User: The target is a YdcH family protein from Nitrospirota.

Target sequence: MEREDRVIEMLRQKNWQFRHLEKLHGQLDQSLQEMTRRRVLTPQEEIQKKEFQKKKLAAKDEMTTMIRHFQMGEGADLKSARSNPPLSARGH

Starting binder sequence: EEEEEEEEEEEEEEAELENLTIEELQQMLRFLQDMESWLLNNAGGPNSPSTRDLLAYIRREIAIVEAALAARASS

Predicted structure:
Amino acid sequence: MEREDRVIEMLRQKNWQFRHLEKLHGQLDQSLQEMTRRRVLTPQEEIQKKEFQKKKLAAKDEMTTMIRHFQMGEGADLKSARSNPPLSARGH
Amino acid sequence: EEEEEEEEEEEEEEAELENLTIEELQQMLRFLQDMESWLLNNAGGPNSPSTRDLLAYIRREIAIVEAALAARASS
Repeated sequence: MEREDRVIEMLRQKNWQFRHLEKLHGQLDQSLQEMTRRRVLTPQEEIQKKEFQKKKLAAKDEMTTMIRHFQMGEGADLKSARSNPPLSARGH
Repeated sequence: EEEEEEEEEEEEEEAELENLTIEELQQMLRFLQDMESWLLNNAGGPNSPSTRDLLAYIRREIAIVEAALAARASS
């Protein structure tokens, strides 16, 4: 929960691709909401809506992959930190 | 008095690009150009406000990356 939020913030600061994907995802979401509000879609607009939905999902999937990779790299950075069993949960 | 807010954001982006290699800048340019092409092919023209905002954003970023690549051409 809070770890993922920190990872997201670090990716925003350090990774241009993540920032562009996040912008794309948000703008596609807004465009889809605008289409839903209008209720009047031509067949071409319906095709565009489907393509926007697919692109939004693909952007979300790529961002999720980046988050997981960053978490794995963060763990590798802290090899001597606590990647072992959760002994620290009992240590005082 | 409040004009500097956008200039600060642009300066931060430019400084970040200075840390990228030529290959990374080329990858970024290609990514942005793919986004622009996809949007133009799938929007049928950027008529909605959010589509226009996204296109303007993409084109601005392309211009910034192209300038960074041009600056690197002298090295």

Advisor: All structures and binding effects described here are computed predictions rather than measurements.

User: The binder's Leu39, in helix 2, only grazes target Phe52. With the mutation leucine 39 to alanine, would predicted binding get stronger?

Advisor: No, it is predicted to weaken sharply, and the variant has no reliable placement on the target. So light a contact hardly explains this, though leucine may also support the binder's own fold. The starting design remains the parent sequence.

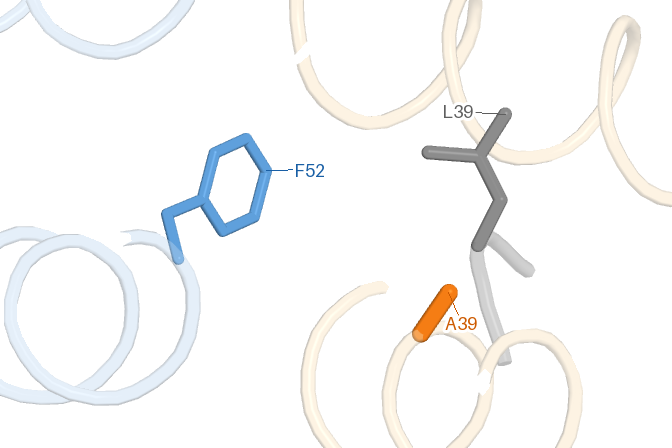
Leucine 39 to alanine near target Phe52, with the old side chain gray, the new one orange and target residues blue. Only one of the repeated predictions is pictured each time, with dashes for its possible hydrogen bonds; the text counts only contacts that most of the models share.

User: At the same position beside target Phe52, is leucine 39 to phenylalanine deleterious to binding?

Advisor: Yes, strongly so in the prediction, again without a dependable docking arrangement. Since both a smaller and a larger hydrophobic residue fare badly, the site probably suits leucine's particular size and shape.

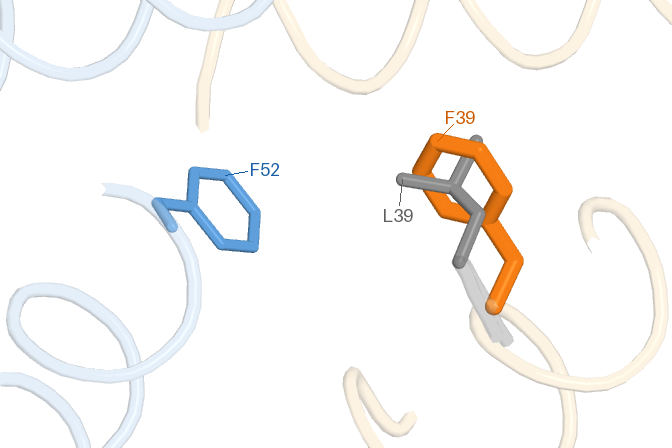
Leucine 39 to phenylalanine, shown with target Phe52.

User: The binder's Leu20, in a loop, rests against target Trp16. Is leucine 20 to histidine affinity-enhancing, affinity-reducing or neutral?

Advisor: Affinity-reducing, by a large predicted margin. No clear binding mode emerges. Histidine is more polar than leucine and may make a poorer cover for the tryptophan ring.

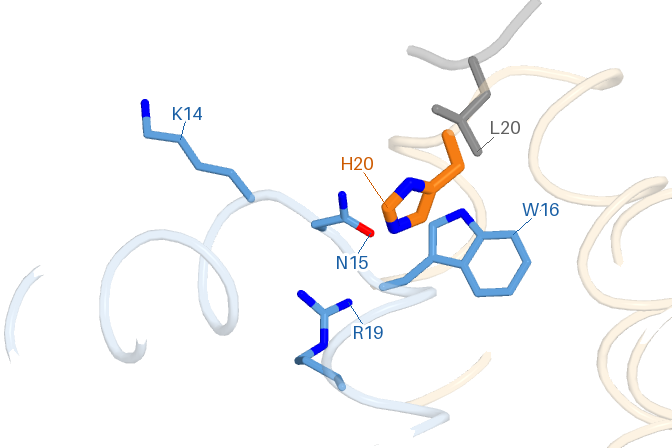
Leucine 20 to histidine, shown with target Lys14, Asn15, Trp16 and Arg19.

User: Asn42, in the binder's helix 2, lies against target Glu51. Would asparagine 42 to phenylalanine strengthen binding?

Advisor: No, modelled binding becomes much weaker, and the binder's position is uncertain. A bulky nonpolar ring plausibly fits poorly beside a charged glutamate, where a small amide can stay hydrated.

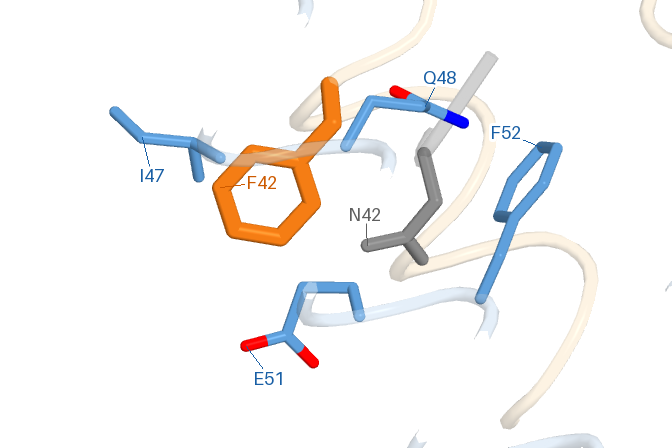
Asparagine 42 to phenylalanine, shown with target Ile47, Gln48, Glu51 and Phe52.

User: The binder's Leu32, also in helix 2, touches target His20. Does leucine 32 to arginine harm binding?

Advisor: Yes, it is predicted to be highly deleterious, leaving no trustworthy complex. Arginine probably brings a charge that is costly to bury where leucine offers a nonpolar surface to the histidine ring.

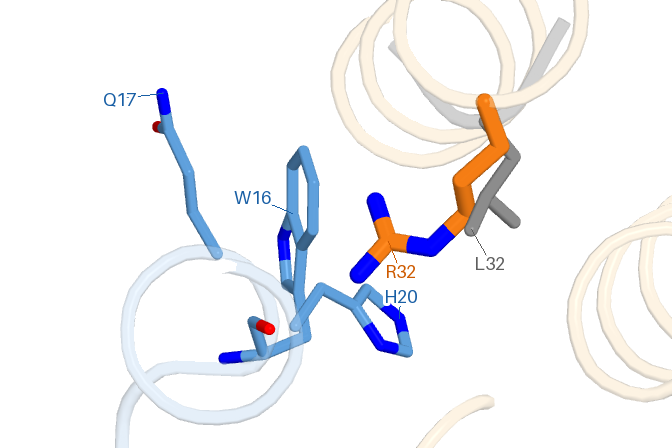
Leucine 32 to arginine, shown with target Trp16, Gln17 and His20.

User: Ala43, in the loop after the binder's helix 2, makes a backbone hydrogen bond to target Gln48. How would you classify alanine 43 to leucine?

Advisor: Affinity-enhancing, with a large predicted gain. Leu43 itself only brushes Gln48 and no longer makes that hydrogen bond, but contacts change elsewhere. Binder Leu39 now packs against target Phe52, and binder Ser50 and Thr51 gain backbone hydrogen bonds with target Glu34 and Ser31, respectively. Binder Ser50 loses its hydrogen bond to Ser31, and binder Met28 loses contact with target His20.

The benefit therefore seems indirect, perhaps because leucine settles the loop and seats the neighboring helices better. This variant becomes the parent sequence.

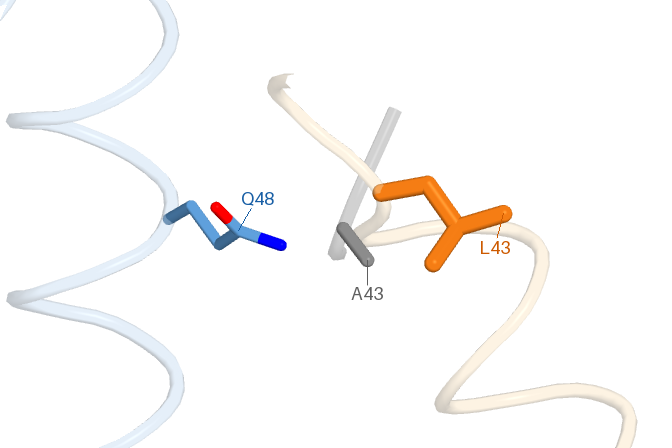
Alanine 43 to leucine, shown with target Gln48.

User: Asp34, in the binder's helix 2, has no lasting contact with the target. If the binder carried aspartate 34 to glutamate, would it bind more strongly?

Advisor: No, predicted binding stays about the same. Glutamate makes no lasting contact either, and keeping the same charge away from the interface presumably changes little. The parent sequence keeps Asp34.

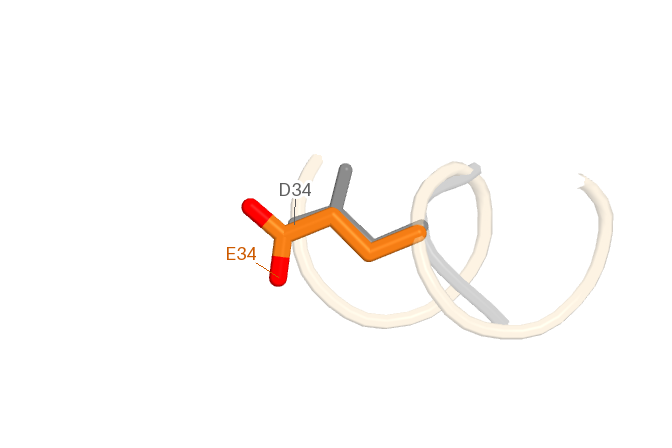
Aspartate 34 to glutamate, with no target residue close enough to be drawn.

User: In the current parent sequence, binder Leu20 only skims target Trp16. Is leucine 20 to tyrosine deleterious?

Advisor: No, it is predicted to be neutral. Tyr20 packs against Trp16, and binder Met35 picks up a contact with target His20, but these bring no clear advantage. Tyrosine's broad ring may supply the nonpolar surface that leucine offers and the smaller, more polar histidine does not. The mutation is not carried forward.

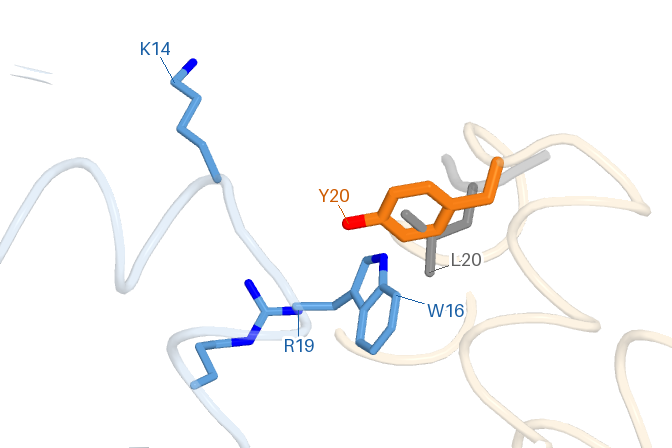
Leucine 20 to tyrosine, shown with target Lys14, Trp16 and Arg19.

User: The binder's Met28, in helix 2, also leans on target Trp16. Is methionine 28 to tyrosine enhancing, reducing or neutral for affinity?

Advisor: Strongly affinity-reducing in the prediction, with no well-defined placement of the binder. Flexible methionine can mold itself around a tryptophan, whereas a rigid ring may not fit this spot.

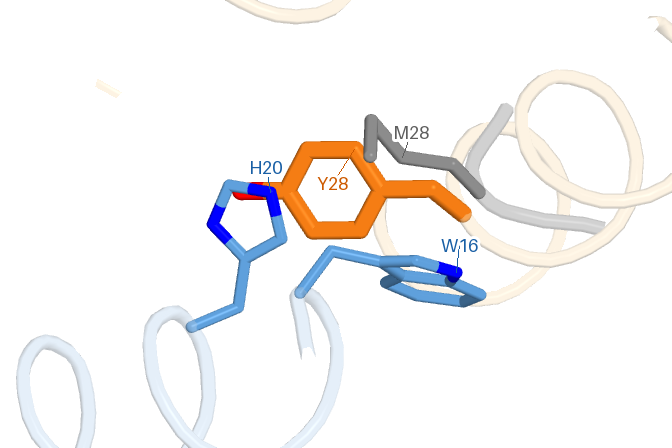
Methionine 28 to tyrosine, shown with target Trp16 and His20.

User: Tyr57, in the binder's helix 3, hydrogen-bonds to target His20 and packs against target Lys23. Would tyrosine 57 to phenylalanine make binding stronger?

Advisor: No, it is expected to weaken greatly. Phe57 packs against both residues but cannot form the hydrogen bond. The binder shifts on the target, and its Leu39 loses contact with target Phe52. Since the mutation removes only a hydroxyl group, that bond to His20 likely helps hold the whole binder in register.

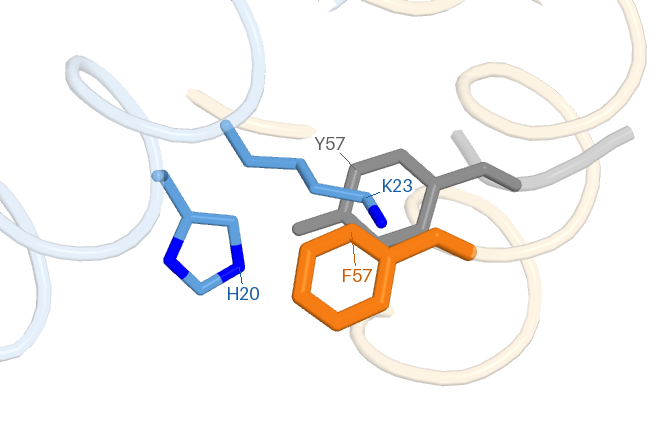
Tyrosine 57 to phenylalanine, shown with target His20 and Lys23.

User: The binder's Phe31, in helix 2, sits against target Trp16, Gln17, His20 and Leu21. Is phenylalanine 31 to leucine detrimental?

Advisor: Yes, the computed loss is large, and no convincing bound arrangement remains. Leucine is still hydrophobic, but it probably lacks the reach and flat face needed to fill the space among these residues.

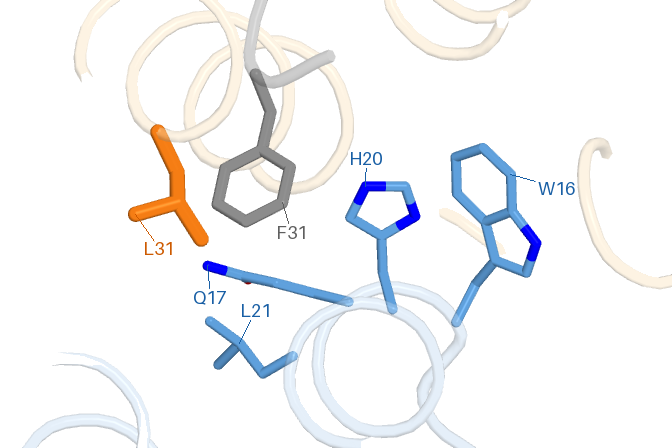
Phenylalanine 31 to leucine, shown with target Trp16, Gln17, His20 and Leu21.

User: Further along helix 2, binder Trp38 packs against target Leu28, Phe52 and Lys55. How does tryptophan 38 to glutamate classify?

Advisor: As affinity-reducing, with a steep predicted drop and no dependable complex. Glutamate could in principle pair with Lys55, but it removes the large ring that covers Leu28 and Phe52, which probably matters more.

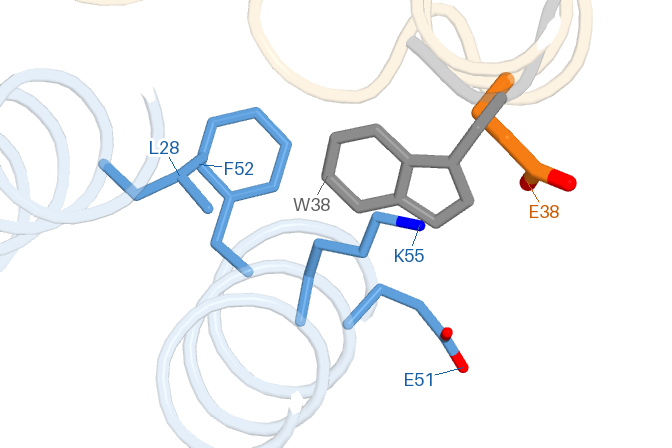
Tryptophan 38 to glutamate, shown with target Leu28, Glu51, Phe52 and Lys55.

User: Binder Leu20 still has its light contact with target Trp16. Would leucine 20 to glutamate improve binding?

Advisor: No, binding is predicted to be far weaker, and the docking becomes uncertain. Taken with histidine and tyrosine, this suggests the position needs a substantial nonpolar surface, although so light a contact does not fully explain the loss.

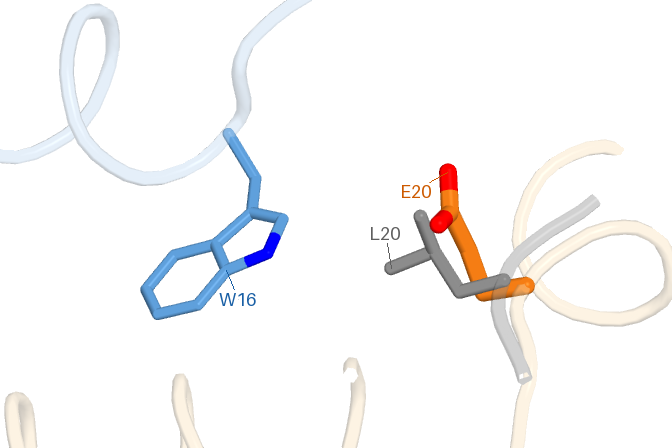
Leucine 20 to glutamate, shown with target Trp16.

User: Returning to binder Trp38, against target Leu28, Phe52 and Lys55, is tryptophan 38 to isoleucine deleterious?

Advisor: Yes, severely so in the prediction, with no reliable binding mode. Hydrophobicity alone appears insufficient. Like glutamate, isoleucine is much smaller than tryptophan and probably cannot span this patch.

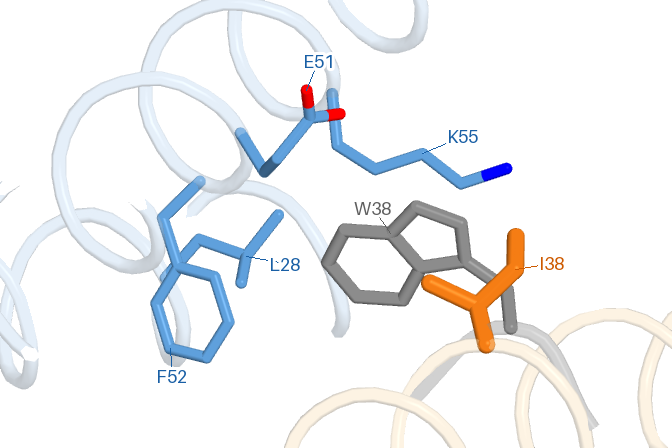
Tryptophan 38 to isoleucine, shown with target Leu28, Glu51, Phe52 and Lys55.

User: Glu61, in the binder's helix 3, lies against target His20. Would you call glutamate 61 to aspartate affinity-enhancing, affinity-reducing or neutral?

Advisor: Affinity-reducing, and the modelled effect is large. The binder has no clear position on the target. The charge is unchanged, so the likely cause is aspartate's shorter reach toward His20, or its lower tendency to form a helix.

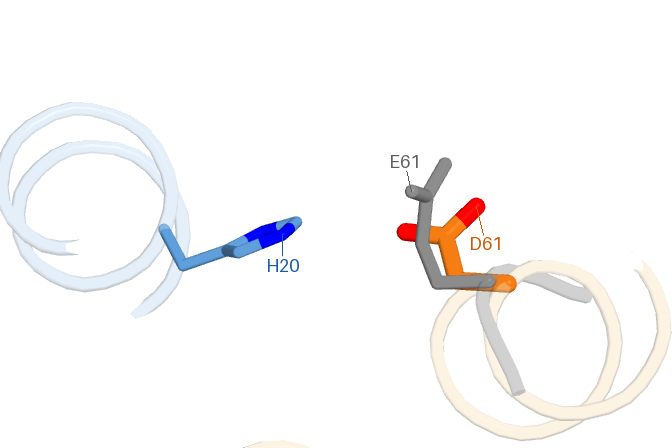
Glutamate 61 to aspartate, shown with target His20.

User: Pro46, in the loop between the binder's helices 2 and 3, makes no persistent contact with the target. With proline 46 to arginine, would binding get stronger?

Advisor: Yes, it is predicted to get stronger. Arg46 forms a salt bridge with target Glu45 and a hydrogen bond to the backbone of target Val40. It also packs against target Arg38 and makes a backbone hydrogen bond with it. The two arginines bring like charges close together, but the new interactions apparently outweigh that cost. A long side chain rich in hydrogen-bond donors can reach partners that proline cannot. This mutation is carried forward.

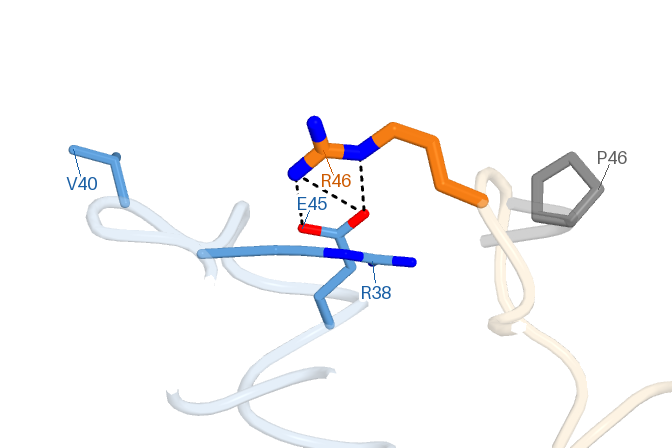
Proline 46 to arginine, shown with target Arg38, Val40 and Glu45.

User: Which design is best overall, and what does this target want from a binder?

Advisor: The best design combines alanine 43 to leucine with proline 46 to arginine. It is predicted to bind far better than the starting design, with a confidently modelled interface.

Final binder sequence: EEEEEEEEEEEEEEAELENLTIEELQQMLRFLQDMESWLLNNLGGRNSPSTRDLLAYIRREIAIVEAALAARASS

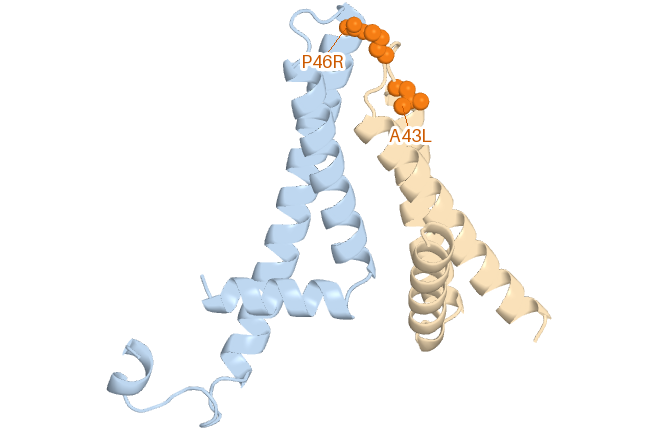
The whole final complex, with the target pale blue, the binder pale orange and the side chains that differ from the start as orange spheres.

The predictions favor two aromatic anchors on the binder's helix 2: Phe31 against target Trp16, Gln17, His20 and Leu21, and Trp38 against target Leu28, Phe52 and Lys55. Around them, they favor well-fitted nonpolar side chains, with binder Met28 on target Trp16, Leu32 on target His20 and Leu39 on target Phe52. Binder position 20 accepts leucine or tyrosine.

On helix 3, they favor the hydroxyl of binder Tyr57 and the length of binder Glu61, both at target His20. In the connecting loop, they favor leucine at 43, probably for its effect on seating, and arginine at 46 to reach target Glu45 and the loop containing target Arg38 and Val40. Nearby, binder Asn47 hydrogen-bonds to target Gln48, Ser48 and Ser50 to target Glu34, and Thr51 to target Ser31, though no round tests these positions.

The predictions disfavor shrinking either anchor, shortening binder residue 39 or 61, and removing the hydroxyl at 57. They also argue against histidine or glutamate at binder position 20, arginine at 32, and the bulky rings tried at 28, 39 and 42.